Biochemist: The target is an Hpt domain-containing protein from Runella: MIDYNRLQQIYGDDKSYIAEMFETFLQDALPDFGLIPDFIVRQDWGSLAQLIHKVKPSLGMVGLSDLEEQLNEIEMRAKTNPNASQIEALWQSAQGDLEKAVIILRDTMTKF

The starting nanobody, numbered sequentially along the chain, is: EVQLVESGGGLVQAGGSLRLSCVASGIIFSNGLMAWYRQPPGNERDWVATIASGITAYADSVKGRFTVSRDNAKNTLYLQMNSLEPEDTATYYCWDAWRNIWGQGTLVTVSS

Co-folded model of the target and the binder:
Amino acid sequence: MIDYNRLQQIYGDDKSYIAEMFETFLQDALPDFGLIPDFIVRQDWGSLAQLIHKVKPSLGMVGLSDLEEQLNEIEMRAKTNPNASQIEALWQSAQGDLEKAVIILRDTMTKF
Amino acid sequence: EVQLVESGGGLVQAGGSLRLSCVASGIIFSNGLMAWYRQPPGNERDWVATIASGITAYADSVKGRFTVSRDNAKNTLYLQMNSLEPEDTATYYCWDAWRNIWGQGTLVTVSS
Repeated sequence: MIDYNRLQQIYGDDKSYIAEMFETFLQDALPDFGLIPDFIVRQDWGSLAQLIHKVKPSLGMVGLSDLEEQLNEIEMRAKTNPNASQIEALWQSAQGDLEKAVIILRDTMTKF
Repeated sequence: EVQLVESGGGLVQAGGSLRLSCVASGIIFSNGLMAWYRQPPGNERDWVATIASGITAYADSVKGRFTVSRDNAKNTLYLQMNSLEPEDTATYYCWDAWRNIWGQGTLVTVSS
């Protein structure tokens, strides 16, 4: 799940700094993703796309490249041809994967 | 108003056990991503344990001694703390990640 090639490209082998970036994501960035369901329920596709655009880079900064792509798909659908049930299904899958990723990030930090 | 309320803290001798509870009050219902943090006197808040979808992770300092669990029917998060050490003395906080809500904390004091 963690894209270690991307982490090496961004941070090299600085595991202490990577652990700091993981902690920052888990404490500071992660809660903003919790706003996504409200915009989907309200079918506020403009605000949904803006929020995802803002928060999506944080996934890349911690090596969650597959999740970043999943959020990018949601953003693109919100901008072009939104379908509420399709977007909700994509988010439910991404949310589940993100919850698993949180555990993996925490476990990885303990091995640093 | 939605609140997380911790309880179960107190004074305990080293080697003892405590069970902390965190009850969500109000209309909030969450079975997603939750965590325990602690703040030792005069120090920064430290991560203790995380639970998501029945998967858990622990800080090295508590691994094997602490167990996080959740009762979704009671909307309650638990932290079972065994083999307590004086270094475990802290105010313990629960956190609902998706709503970014912190409890007010419960003090645990471990005497030698």

Structural biologist: All the structures and binding effects here are computed estimates that only experiments could confirm.

Biochemist: Would you class the nanobody substitution S53G as affinity-enhancing, affinity-reducing or neutral?

Structural biologist: Affinity-enhancing, by prediction, so it becomes the incumbent. In CDR2, S53 hydrogen-bonds to the target's E99, whereas glycine makes no lasting contact. Losing a bond does not explain a gain, though glycine may let the loop settle more comfortably.

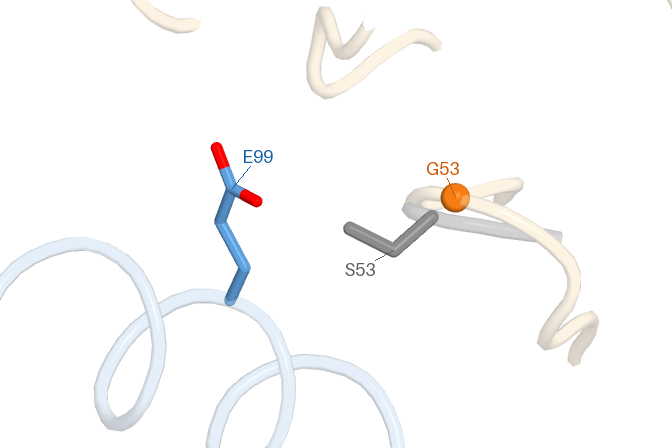
S53G near the target's E99, with the old side chain in gray, the new residue in orange and target residues in blue. Throughout, dashed lines are the polar contacts of just the one model drawn; the text goes by what most predictions agree on, which may be fewer bonds.

Biochemist: Does adding A57V tend to improve or spoil binding?

Structural biologist: It improves predicted binding and joins S53G in the incumbent. This CDR2 alanine rests against the target's I103, while valine reaches R106 and D107. The binder's T50 and A52 lose their contacts with target I103 and E99, respectively, but a little more bulk at 57 seems to outweigh that.

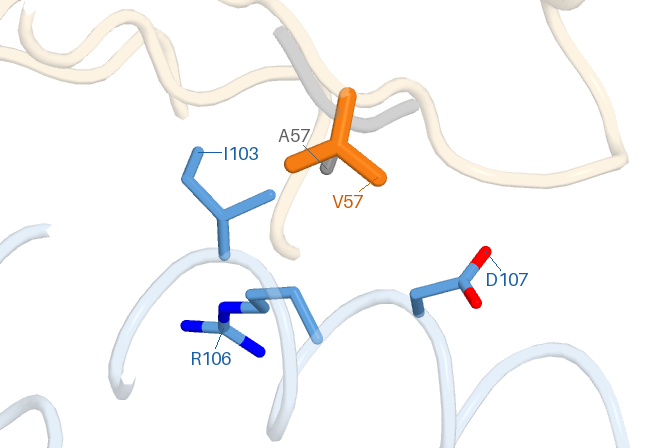
A57V beside target residues I103, R106 and D107.

Biochemist: At the same position, is V57L an improvement or a regression?

Structural biologist: A large predicted regression. Valine lies against the target's R106 and D107, but with leucine no reliable binding arrangement emerges. Leucine is just as hydrophobic, so its extra length and different branching are the likely problem.

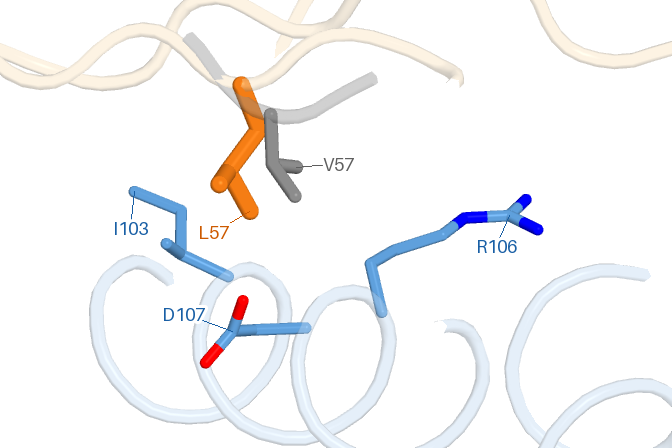
V57L with the target's I103, R106 and D107.

Biochemist: How does W98H rank against the incumbent?

Structural biologist: Far below it in predicted binding. In CDR3, W98 touches the target's L30, F33, Q95, L98 and E99, and hydrogen-bonds to E99 as well. With histidine, the placement of the nanobody becomes uncertain. Histidine can also donate a hydrogen bond, but its small, polar ring probably cannot cover this largely nonpolar patch.

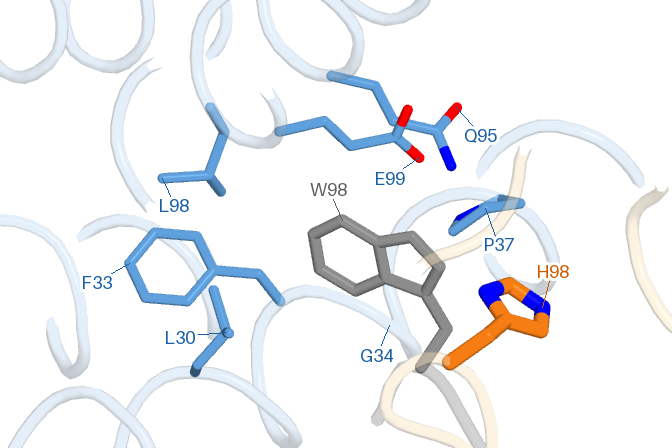
W98H laid onto the earlier design's pose, near target residues L30, F33, Q95, L98 and E99.

Biochemist: Does L33R make the binder stickier?

Structural biologist: No, it is predicted to be much less sticky. L33 in CDR1 makes a hydrophobic contact with the target's V102, and the arginine mutant yields no convincing complex. A long, charged side chain presumably suits that greasy spot poorly.

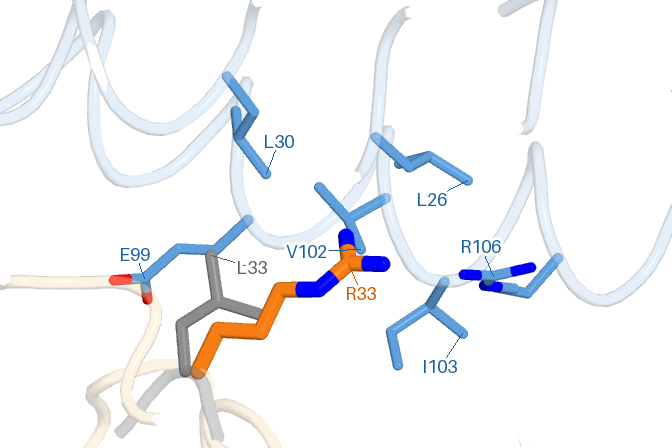
L33R laid onto the earlier design's pose, near target residues L30, V102 and R106.

Biochemist: Could N100H give the binder a tighter hold?

Structural biologist: No, the modelled hold is looser. N100 in CDR3 sits against the target's P31. Histidine keeps that contact, hydrogen-bonds to the P31 backbone and also reaches the target's L35. These additions do not explain the decline, and they show that more contacts need not mean a better design.

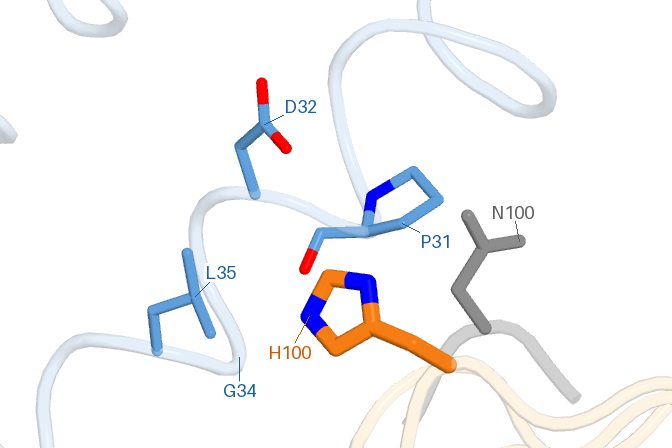
N100H alongside the target's P31 and L35.

Biochemist: And how would you classify N100F?

Structural biologist: As strongly affinity-reducing in the prediction. Aromatic rings often stack well on proline, yet replacing the asparagine next to the target's P31 leaves no dependable docking arrangement. With both histidine and phenylalanine faring worse, I infer that a ring is too bulky here.

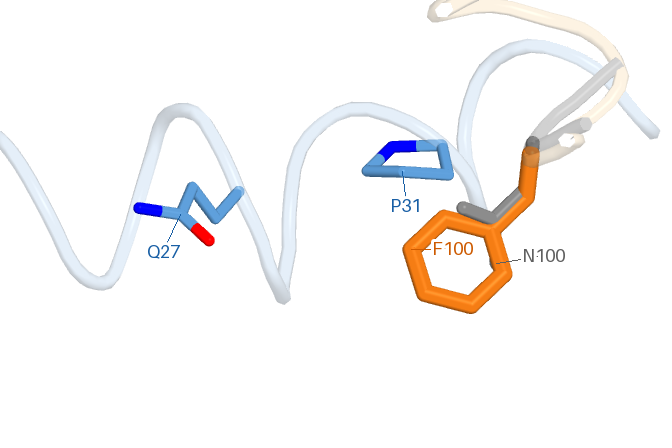
N100F laid onto the earlier design's pose, near the target's Q27 and P31.

Biochemist: Does V57R help or harm binding?

Structural biologist: It is expected to harm it badly. Valine's contacts with the target's R106 and D107 give way to an uncertain binding mode. Arginine could in principle pair with D107, but it would also bring positive charge close to R106. Taken with leucine, it suggests that long side chains do not fit.

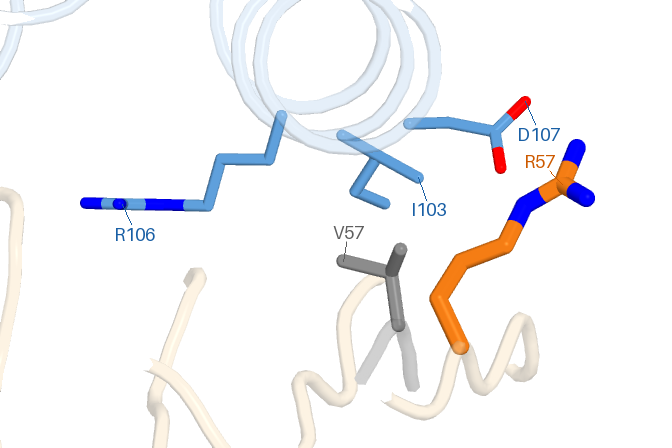
V57R with target residues I103, R106 and D107.

Biochemist: Is W95M a step forward or back from the incumbent?

Structural biologist: A step back in computed binding. W95 in CDR3 lies against the target's P31, while methionine keeps no steady contact with the target. A flexible chain probably cannot replace the broad, flat face that tryptophan offers to proline.

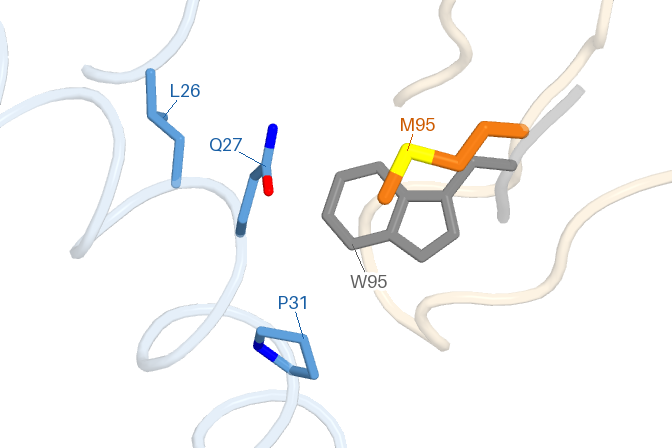
W95M near the target's L26, Q27 and P31.

Biochemist: Where does W98R rank?

Structural biologist: Far below the incumbent in predicted binding. Tryptophan spans the target's L30, F33, Q95, L98 and E99, whereas the arginine mutant cannot be placed with confidence. A possible salt bridge to E99 is apparently no substitute. As with histidine, the missing ingredient seems to be a large nonpolar surface.

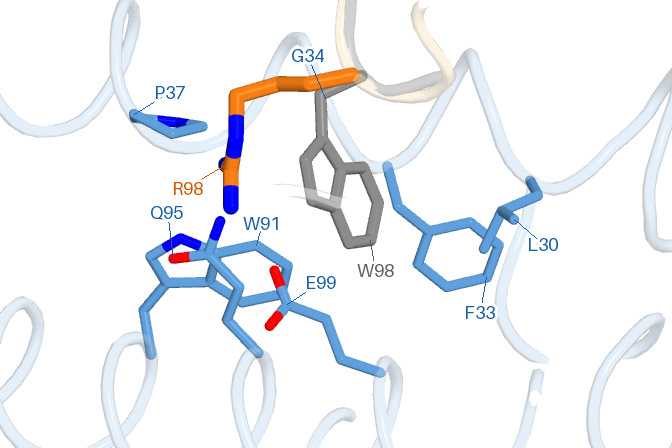
W98R laid onto the earlier design's pose, near target residues L30, F33, Q95 and E99.

Biochemist: Is the binder any stickier with A97V?

Structural biologist: Yes, much stickier by prediction, and the incumbent now carries S53G+A57V+A97V. This CDR3 alanine only grazes the target's L30 and P31, while valine nestles against L30, plausibly filling a hydrophobic gap. Elsewhere, the binder's framework residue Y37 gains a hydrogen bond to target E23, and its V57 loses touch with target D107.

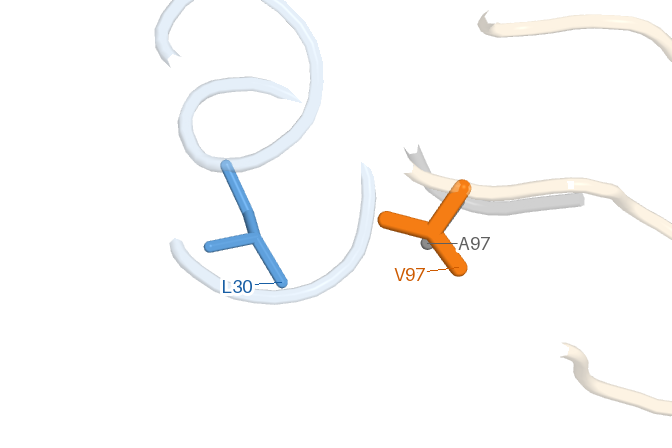
A97V next to the target's L30.

Biochemist: Could L33I tighten the hold?

Structural biologist: No, it is predicted to loosen it. Isoleucine keeps leucine's contact with the target's V102 and adds one with E99, so the contacts give no clear reason. Since even this isomer falls short, leucine's shape may matter as well as its hydrophobicity.

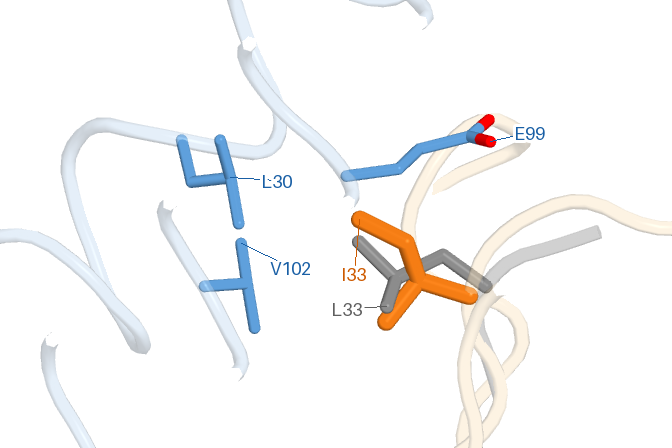
L33I among target residues L30, E99 and V102.

Biochemist: Is V97L affinity-enhancing, affinity-reducing or neutral?

Structural biologist: Strongly affinity-reducing, as modelled. Valine sits firmly on the target's L30, but leucine merely brushes L26, L30 and P31. The binder's framework residue W47 picks up a contact with target T110, which does not rescue it. Alanine seems too small for position 97, and leucine too long to seat properly.

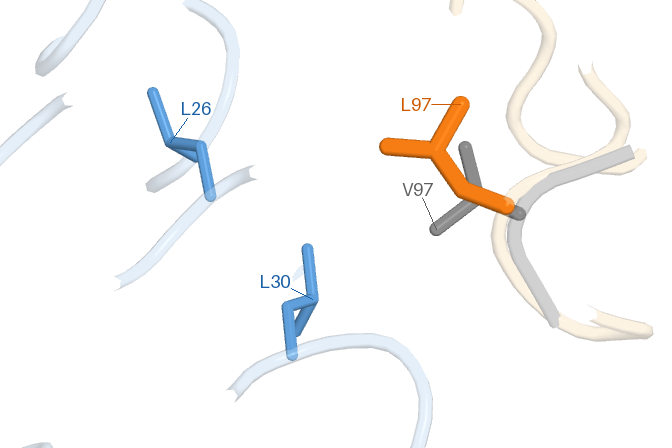
V97L near the target's L26 and L30.

Biochemist: Does A52Y tend to improve binding or spoil it?

Structural biologist: It spoils predicted binding by a wide margin. In the incumbent, A52 in CDR2 touches the target's I103. Tyrosine keeps that and adds packing and a hydrogen bond to target E99, while the binder's Y37 gains a contact with target Q27. However, the binder's I55 comes away from I103, so the large ring may be disturbing the loop's fit.

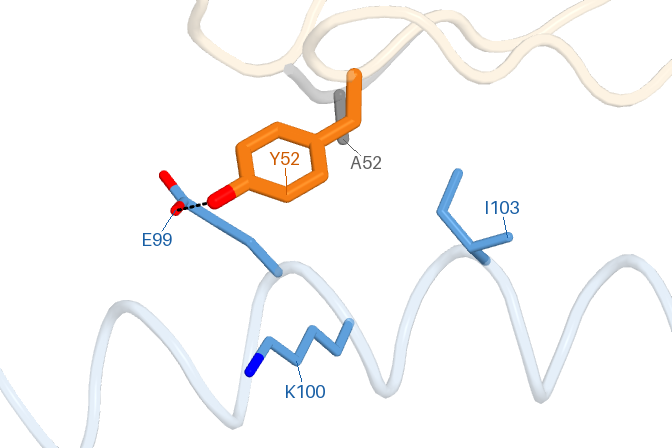
A52Y with target residues E99, K100 and I103.

Biochemist: Is W95Y an improvement or a regression?

Structural biologist: A large regression in the prediction. Tryptophan now covers both Q27 and P31 on the target, whereas tyrosine hardly reaches P31. The binder's V57 regains target D107, but its Y37 loses the hydrogen bond to target E23. Together with methionine, this suggests that the site needs the full double ring.

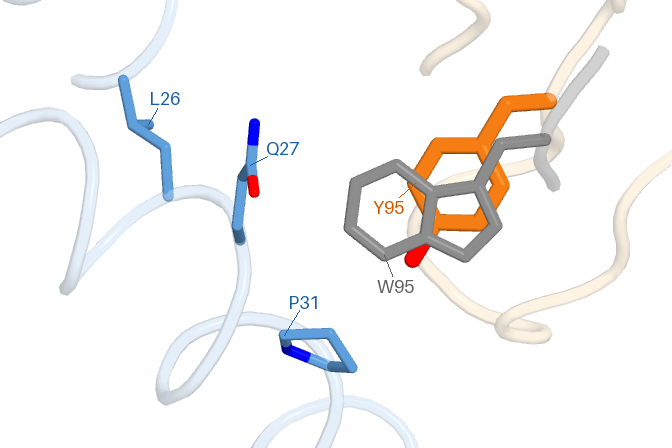
W95Y beside the target's L26, Q27 and P31.

Biochemist: How does A52P compare with the incumbent?

Structural biologist: It ranks far below in computed binding. Proline retains alanine's contact with the target's I103 and adds V102, but the binder's L33 loses its own contact with V102. Like tyrosine, proline may gain a contact at a neighbor's expense, and its rigid backbone could also strain CDR2.

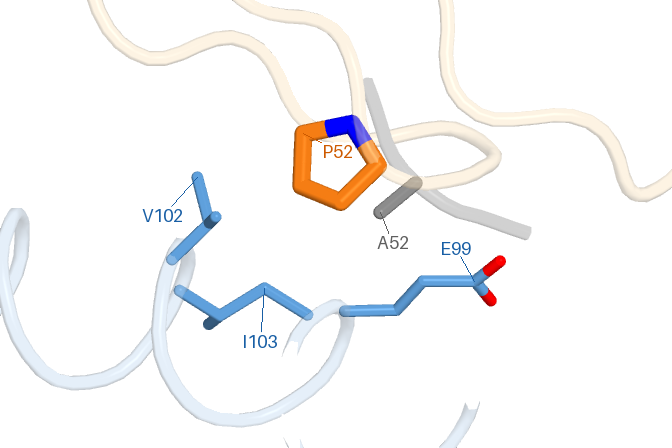
A52P near target residues E99, V102 and I103.

Biochemist: Which design comes out best overall?

Structural biologist: S53G+A57V+A97V, with a confidently modelled interface and far better predicted binding than the start. Its sequence is: EVQLVESGGGLVQAGGSLRLSCVASGIIFSNGLMAWYRQPPGNERDWVATIAGGITVYADSVKGRFTVSRDNAKNTLYLQMNSLEPEDTATYYCWDVWRNIWGQGTLVTVSS

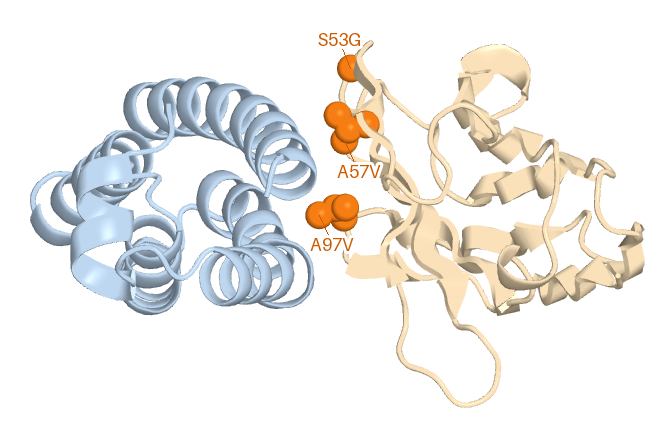
The whole final complex, with the target in pale blue, the binder in pale orange and the side chains that differ from the start as orange spheres.

Biochemist: So what does this target want from a binder?

Structural biologist: The predictions favor closely fitted, mostly hydrophobic side chains against its helices. In CDR3, they favor W98 across the target's L30, F33, Q95, L98 and E99, W95 over Q27 and P31, V97 on L30, and a small N100 beside P31. In CDR1, they favor leucine at 33 against target V102.

In CDR2, the preference is for compact residues, with glycine at 53, A52 on target I103, and V57 on target I103 and R106. The binder's I55 also touches I103, while its framework Y37 hydrogen-bonds to target E23 and R106, and its W47 lies against R106, though none of these three positions is varied here.

The predictions argue against replacing W95 or W98, putting arginine at 33, 57 or 98, placing rings at 52 or 100, and lengthening either valine to leucine. Even a new hydrogen bond can come with weaker predicted binding, so fit appears to matter more than added contacts.